# Shaping a nanobody against a DUF1798 protein

The target is a DUF1798 family protein from Piscibacillus halophilus.

Target sequence: MRLTEEIKNRDLEEMHHRYFYERKFDRKNYDDFNLMKQEATPVFEKIEKWEEEANTHVHKLPIFPNQIKNTKDNIEIMILHSYFNDVRKKRFVELYQSVQYNLNLILDQ

Starting nanobody, numbered sequentially along the chain: QVQLVESGGGLVQAEGSLRLSCLVSGDFFGLYIAGWYRQAPGKQREFVARINVLDNTNYADSVRGRFTISKDNSKKTLYLQMGSLQPEDTAVYYCRLAFNDDYWGQGTQVTVSS

Co-folded model of the target and the binder:
């Protein structure tokens, strides 16, 4: 599952760095929306492909189909939070840890 | 600071159609990621449909092919077009924005008679 490794090792690290260290985007600003969409589109597309691949192999994985859906949803929400920094640190870390846990389950196969 | 108001529910005969709307008020450009959930009496709230930033959609298996989620960012409105309605679709329908876990609407009742 090469996409799982890319998401865990590249995309999650970028979201974490953005949330903690980069300038907060303004949810009311059209230019910020457009910039976020342009930068994040490849990641949103990768997550769609990842979900398709994970569902195709779900019978071989140590996770349930609902965990795949929830992991995708959490990653997409984390993308938004990483740009807008509009959630408390504790909540962002909980999402990060939940996604890390599920991706590690898949990778340990 | 953000409010969601569902509308468009009501009583409809089996095999009928309804279009739900969720108007969102607040200081933000667009809906980004949003979804619909429903709760029948005595049951847990369940996922119905979700739409993301790229307009990619996801549906619960029980509604796939019958329901269509869409959004209009300029109107700050989320839609659920429900077709081929069955009595099992009877529930209170809620909209939700994903950019804060606390934003739910008050719900709109959908009742499907046989």
């Amino acid at each position: 599952m090469r996409l799982t490794e890319e998401i865990k090792n590249r995309d999650l690290e970028e979201m974490h760095h953005r949330y903690f260290y980069e300038r907060k985007f303004d949810r009311k600003n059209y230019d910020d929306f457009n910039l976020m969409k342009q930068e994040a589109t490849p990641v949103f597309e990768k997550i769609e492909k990842w979900e398709e691949e994970a569902n195709t192999h779900v019978h071989k994985l140590p996770i349930f189909p609902n965990q795949i859906k929830n992991t995708k949803d959490n990653i997409e929400i984390m993308i938004l939070h990483s740009y807008f920094n509009d959630v408390r640190k504790k909540r962002f870390v909980e999402l990060y840890q939940s996604v890390q846990y599920n991706l590690n389950l898949i990778l340990d196969q | 600071q953000v409010q969601l108001v569902e509308s468009g529910g009501g009583l409809v005969q089996a095999e009928g159609s309804l279009r739900l709307s969720c108007l969102v008020s607040g200081d933000f450009f667009g809906l980004y990621i949003a979804g619909w959930y429903r709760q029948a009496p005595g049951k847990q709230r369940e996922f119905v449909a979700r739409i993301n930033v790229l307009d990619n959609t996801n549906y619960a298996d029980s509604v796939r092919g019958r329901f269509t989620i869409s959004k209009d960012n300029s109107k700050k409105t989320l839609y659920l077009q429900m077709g081929s309605l069955q009595p099992e679709d009877t529930a209170v329908y809620y909209c939700r924005l994903a950019f804060n876990d606390d934003y739910w609407g008050q719900g709109t009742q959908v009742t499907v008679s046989s």

All structures and binding effects here are computed rather than measured, so they may be mistaken.

## The CDR1 and CDR3 loops

The first design puts arginine in place of the binder's Gly30, in CDR1, and is predicted to bind about as well as the start. Glycine makes no steady contact, whereas arginine hydrogen-bonds to the target's Arg27 backbone and Tyr30 and lies against Tyr30 and Phe33. However, the binder's Phe29 loses its own backbone bond to Arg27, so gains and losses may cancel. The start remains the reference, the best design so far and the base for the next swap.

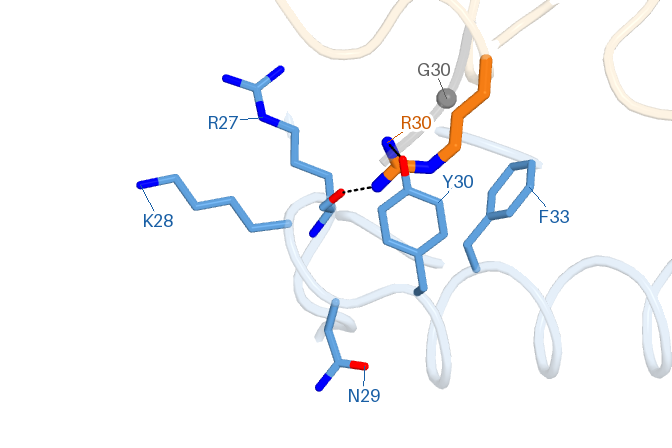
Arginine (orange) in place of the binder's Gly30 (gray), with target residues including Arg27, Tyr30 and Phe33 in blue. Each close-up shows one of several predicted models, with close polar atoms joined by dashes; only those that persist from model to model count as bonds in the text.

Leucine in place of the binder's Phe28 is expected to make little difference. Either side chain rests against the target's Arg27, which suggests that this contact does not require an aromatic ring. The swap is not kept.

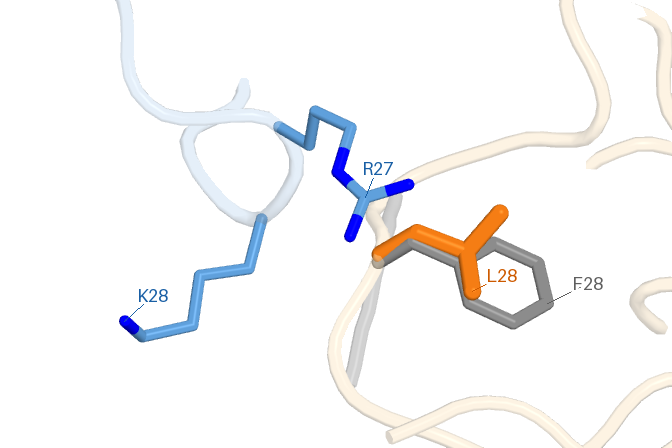
Leucine in place of the binder's Phe28, with the target's Arg27 and Lys28.

In CDR3, tyrosine in place of Phe99 is predicted to stabilize the complex. Phenylalanine sits against the target's Arg27, but tyrosine lies among Ile77, Leu80, His81 and Asp86 and hydrogen-bonds to Asp86. A ring tipped with a hydroxyl plausibly suits this mix of nonpolar surface and acid. CDR1 contacts also shift, much as they did with Arg30. This design becomes the reference.

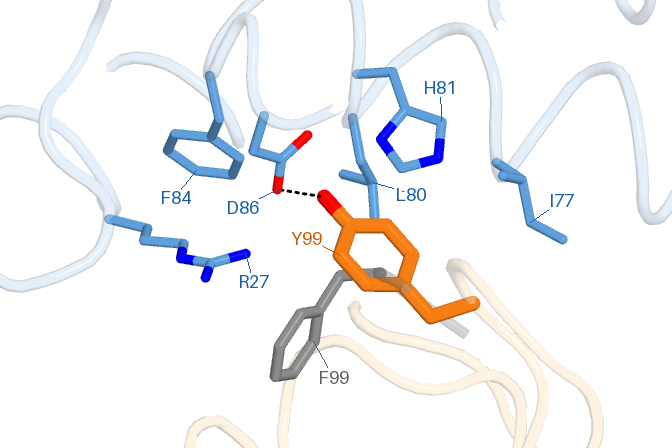
Tyrosine in place of the binder's Phe99, with the target's Arg27, Ile77, Leu80, His81 and Asp86.

## CDR2 and CDR3 along the target's helices

Tryptophan in place of the binder's Val53, together with aspartate in place of Asn100, is expected to hurt badly. Valine fits against the target's Phe33, Phe44 and Leu80. The much larger tryptophan keeps Leu80 but otherwise meets Met36, Ala40 and Ile79, and the binder's Arg50 loses its salt bridge to the target's Asp73. Position 100 trades a hydrogen bond to the target's His81 for contact with Val87. Either swap could be responsible, and both are dropped.

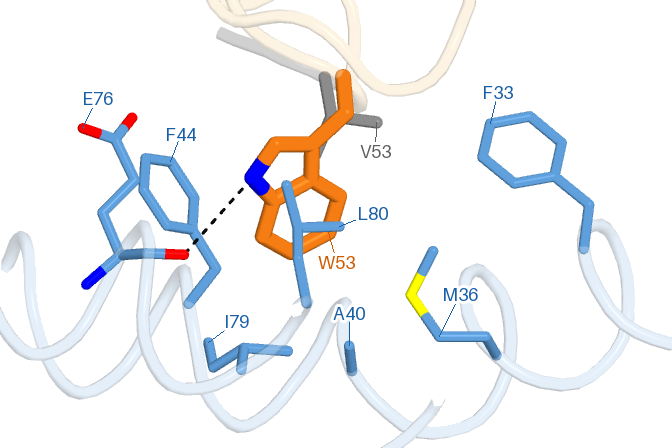
Tryptophan in place of the binder's Val53, with the target's Phe33, Met36, Ala40, Phe44, Ile79 and Leu80.

With threonine in place of Ile33 and isoleucine in place of Tyr99, the nanobody is predicted to bind far worse. In the reference, Ile33 leans on the target's Asp73 and Ile77, and Tyr99 bonds to Asp86, which an isoleucine side chain cannot do. The variant cannot be placed reliably on the target, so there are no new contacts to explain the loss.

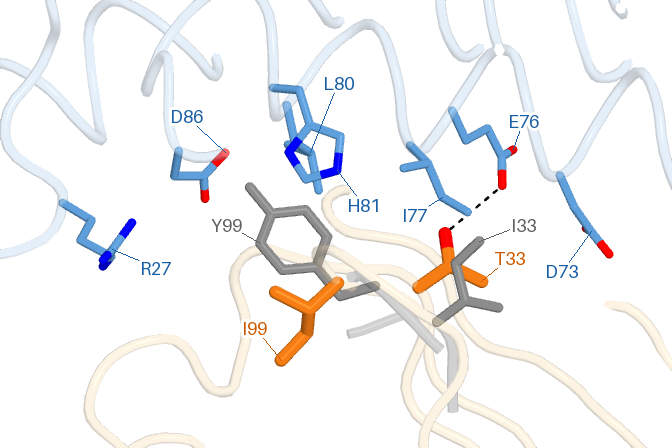
Isoleucine in place of the binder's Tyr99 and threonine in place of Ile33, with the target's Asp73, Ile77, His81 and Asp86.

Phenylalanine in place of Arg50, in CDR2, is predicted to destabilize the complex severely. Arginine forms salt bridges with the target's Asp73 and Glu76, while the uncharged ring only grazes Asp73. Nearby polar links go too: the binder's Asn58 lets go of the target's Glu48 and Lys72, and the binder's Arg96 of Asp73. This acidic patch appears to reward a positive charge at position 50, even with the target's Lys72 close by.

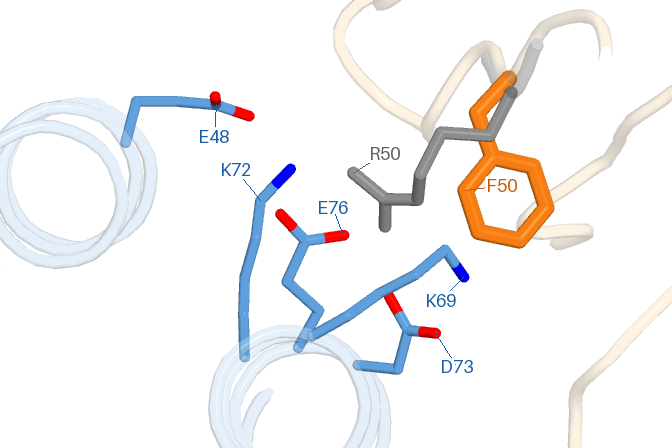
Phenylalanine in place of the binder's Arg50, with the target's Glu48, Lys72, Asp73 and Glu76.

Next comes glutamate in place of the binder's Leu54, which is expected to hurt greatly. Leucine nestles against the target's Lys37, Thr41 and Phe44. A lysine might look like a partner for glutamate, but much of its side chain is hydrocarbon, and burying a charge beside phenylalanine is costly. That explanation is an inference, since the variant's modelled position is uncertain.

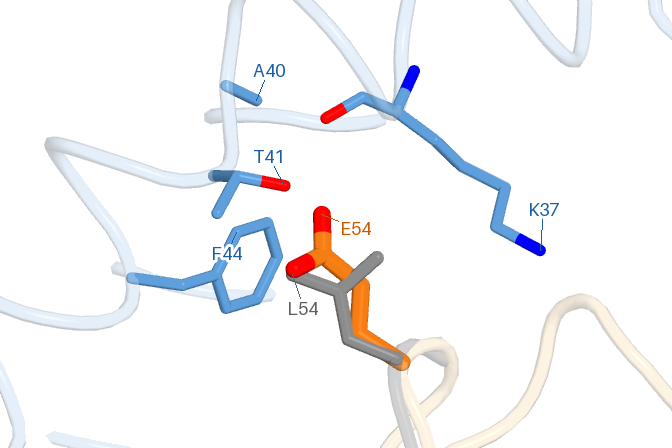
Glutamate in place of the binder's Leu54, laid onto the reference's pose, with the target's Lys37, Ala40, Thr41 and Phe44.

A design with histidine in place of Asn100, in CDR3, is predicted to bind worse. Asparagine hydrogen-bonds to the target's His81, whereas histidine only brushes His81, Val87 and Arg91. The binder's neighbouring Tyr99 also slips off the target's Ile77. The compact amide probably reaches a bonding geometry that the ring cannot.

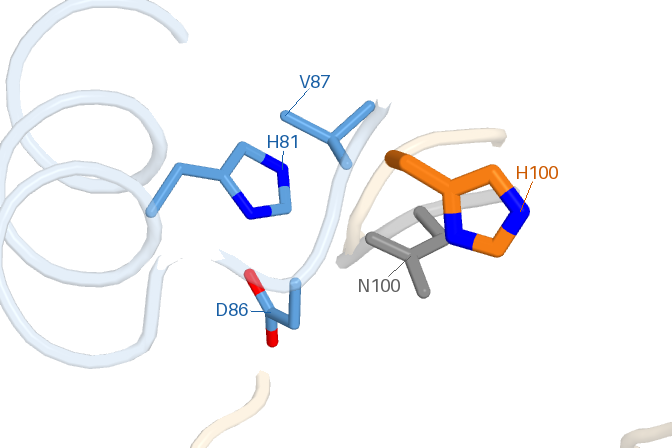
Histidine in place of the binder's Asn100, with the target's His81, Asp86 and Val87.

Pairing asparagine in place of the binder's Ile33 with proline in place of Asn56 is predicted to destabilize the complex sharply. The first swap removes a nonpolar side chain from beside the target's Asp73 and Ile77. Asn56 only skims the target's Phe44 and Glu48, but proline restricts the backbone and could distort CDR2. No dependable bound structure emerges, so the cause stays open.

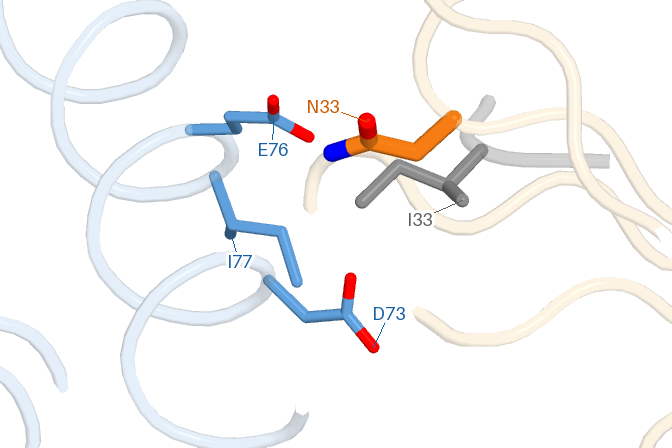
Asparagine in place of the binder's Ile33, with the target's Asp73, Glu76 and Ile77.

Tryptophan in place of the binder's Leu54 gives a design predicted to bind far worse. The ring keeps the target's Phe44 and reaches Ile79, but gives up Lys37 and Thr41. Over in CDR1, Phe28 moves from the target's Arg27 and Lys28 to Tyr30 and Phe33, suggesting that the extra bulk changes how the whole nanobody sits. Taken with the glutamate result, position 54 seems to depend on size as well as nonpolar character.

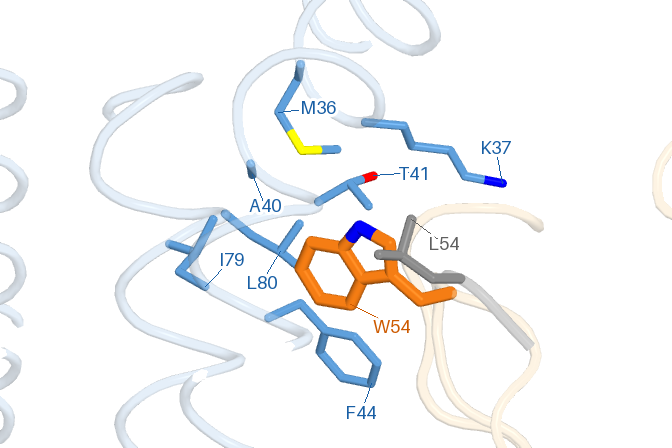
Tryptophan in place of the binder's Leu54, with the target's Lys37, Thr41, Phe44 and Ile79.

## Around the target's Arg27 and Asp73

The reference still differs from the start only by Tyr99. Giving it aspartate in place of Phe28 and alanine in place of Tyr99 is expected to hurt a great deal. Asp28 gains a salt bridge to the target's Arg27, though it loses Lys28. Alanine keeps only a faint touch on the target's His81 out of all tyrosine's contacts, and the binder's Asn100 loses its bond to that histidine. The missing ring is a likely cause, although the pairing leaves this unproven.

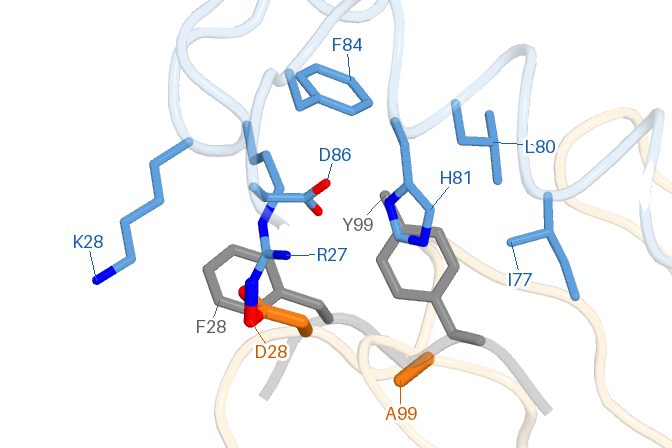
Alanine in place of the binder's Tyr99 and aspartate in place of Phe28, with the target's Arg27, Lys28, His81 and Asp86.

Glutamine in place of the binder's Ala98 leaves predicted binding about the same. Alanine hardly reaches the target's Ile77, while glutamine hydrogen-bonds to Asp73. Meanwhile, the binder's Arg96 loses its salt bridge to that aspartate and ends up near the target's like-charged Lys69. One partner for Asp73 seems simply to replace another, and the reference keeps Ala98.

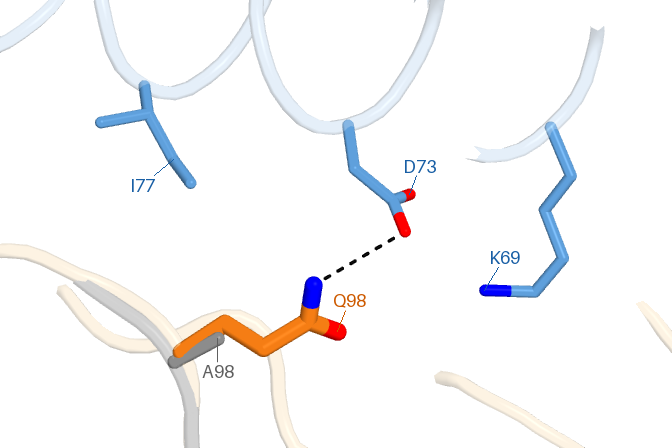
Glutamine in place of the binder's Ala98, with the target's Lys69, Asp73 and Ile77.

Arginine in place of the binder's Gly30, this time with threonine in place of Asn56, is expected to help. Where glycine offered no steady contact, arginine again bonds to the target's Arg27 backbone and Tyr30 and lies along the Tyr30 and Phe33 rings. Threonine settles against the target's Glu48, which asparagine only skimmed. Arg30 alone was neutral in the starting nanobody, so the gain could come from Thr56, from the pair, or from Arg30 in the presence of Tyr99. Both swaps join Tyr99 in the new reference.

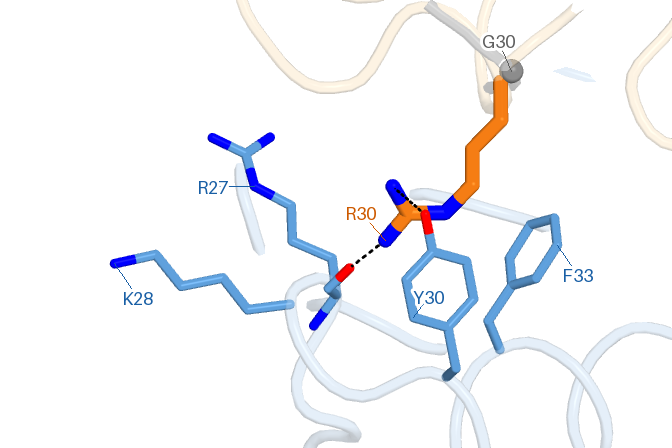
Arginine in place of the binder's Gly30, with the target's Arg27, Lys28, Tyr30 and Phe33.

## The acidic patch and the nonpolar surface beside it

With arginine in place of Ile33 and tyrosine in place of Val53, the nanobody is predicted to bind worse. Arg33 gives up isoleucine's contact with the target's Ile77 and forms salt bridges to Asp73 and Glu76, but the binder's Arg50 loses those same bridges. Tyr53 leaves the target's Phe33 and Phe44 for Met36 and a hydrogen bond to the Glu76 backbone. The new contacts seem to displace useful old ones, though neither swap can be blamed alone.

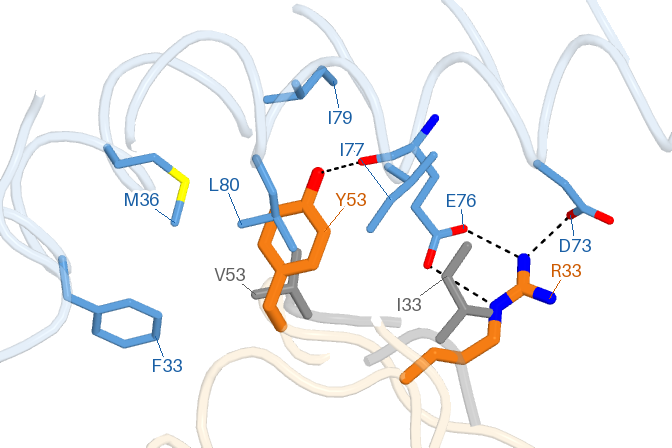
Tyrosine in place of the binder's Val53 and arginine in place of Ile33, with the target's Met36, Asp73, Glu76 and Leu80.

In CDR3, glycine in place of Arg96 plus leucine in place of Tyr99 is predicted to destabilize the complex heavily. Glycine cannot make arginine's salt bridge to the target's Asp73, and leucine has no hydroxyl to offer Asp86. Either loss could matter, but the variant's placement is too uncertain to show its contacts.

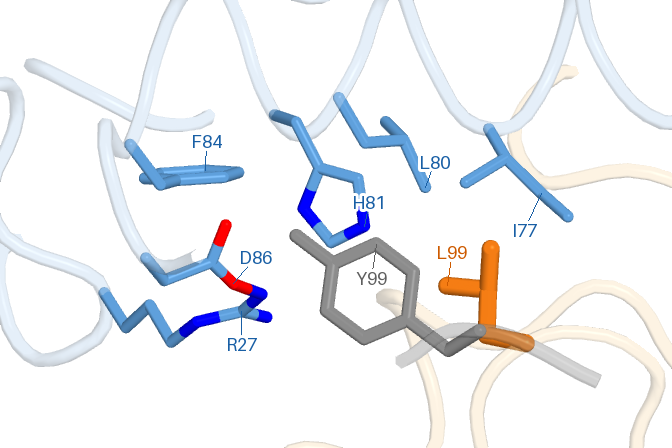
Leucine in place of the binder's Tyr99, with the target's Leu80, His81 and Asp86.

Asparagine in place of the binder's Ile33, now with phenylalanine in place of Tyr99, is expected to hurt severely. Position 33 exchanges its fit against the target's Asp73 and Ile77 for a hydrogen bond to Glu76. Phe99 stays on the target's Leu80, His81 and Asp86 and bonds to His81 through its backbone. However, the hydrogen bond to Asp86 disappears, as does the one from the binder's Asn100 to His81. The missing hydroxyl, the missing isoleucine or both may account for the drop.

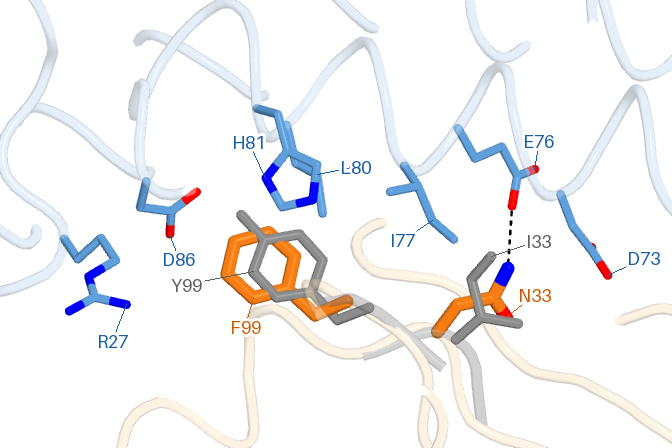
Phenylalanine in place of the binder's Tyr99 and asparagine in place of Ile33, with the target's Asp73, Glu76, His81 and Asp86.

Tyrosine in place of the binder's Arg30, along with alanine in place of Val53, is predicted to be roughly neutral. The new tyrosine still bonds to the target's Arg27 backbone and covers the target's Tyr30 and Phe33, though it lacks arginine's hydrogen bond to that Tyr30. Alanine keeps the target's Phe33 but loses Phe44 and Leu80, while the binder's Leu31 picks up Leu80. Both swaps may be tolerated, or one may offset the other. Neither is kept.

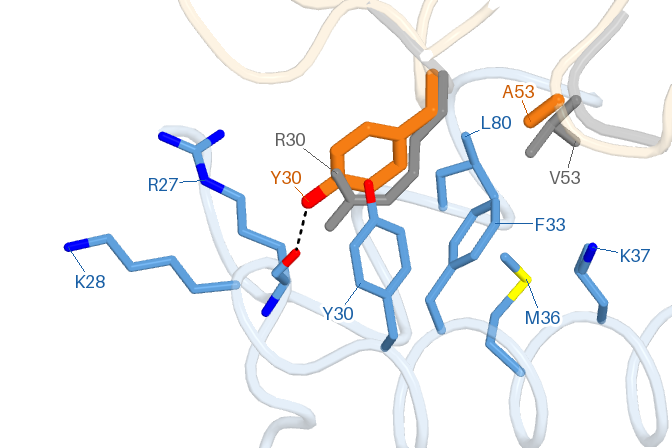
Tyrosine in place of the binder's Arg30 and alanine in place of Val53, with the target's Arg27, Tyr30, Phe33 and Leu80.

## The whole interface

The best design carries arginine in place of Gly30, threonine in place of Asn56 and tyrosine in place of Phe99. It is predicted to bind far better than the start, and its interface is modelled with confidence.

Final sequence: QVQLVESGGGLVQAEGSLRLSCLVSGDFFRLYIAGWYRQAPGKQREFVARINVLDTTNYADSVRGRFTISKDNSKKTLYLQMGSLQPEDTAVYYCRLAYNDDYWGQGTQVTVSS

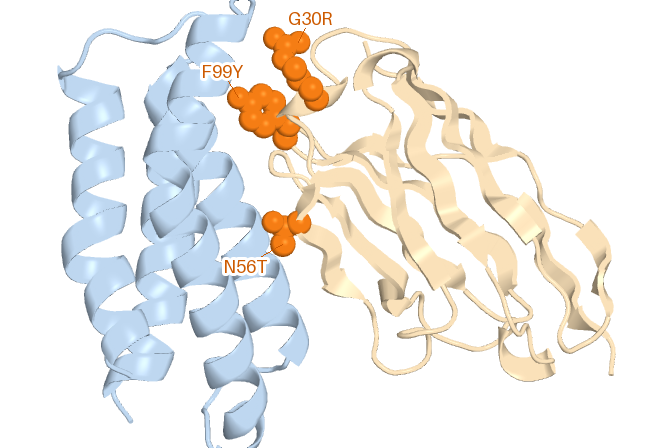
The final complex, with the target in pale blue, the binder in pale orange and side chains that differ from the start as orange spheres.

In CDR3, the predictions favor tyrosine at position 99, with its ring on the target's Leu80 and His81 and a hydrogen bond to Asp86. It is the only swap expected to help on its own, and every design that removed it fared far worse, though always alongside another swap. Next to it, the binder's Asn100 is preferred over histidine as a partner for His81.

Facing the target's Asp73 and Glu76, they favor arginine at binder position 50. The binder's positive Arg96 and nonpolar Ile33 also look worth keeping, on the evidence of paired swaps. Against the target's Phe44, they favor a medium-sized nonpolar side chain, leucine, at binder position 54, and probably a small one at 53.

Other binder positions appear more forgiving. Position 28 accepts leucine, and 98 accepts glutamine. At 30, either arginine or tyrosine can reach the target's Arg27 backbone and nearby rings, and Arg30 with Thr56 is a favored pair.

The predictions argue against a negative charge or a large ring at binder position 54 and against an uncharged ring at 50. Less certainly, they discourage bulk at 53, polar residues at 33 and proline at 56. Above all, they favor keeping the existing network intact, since a new salt bridge or hydrogen bond tends to bring little here when it displaces one the binder already has.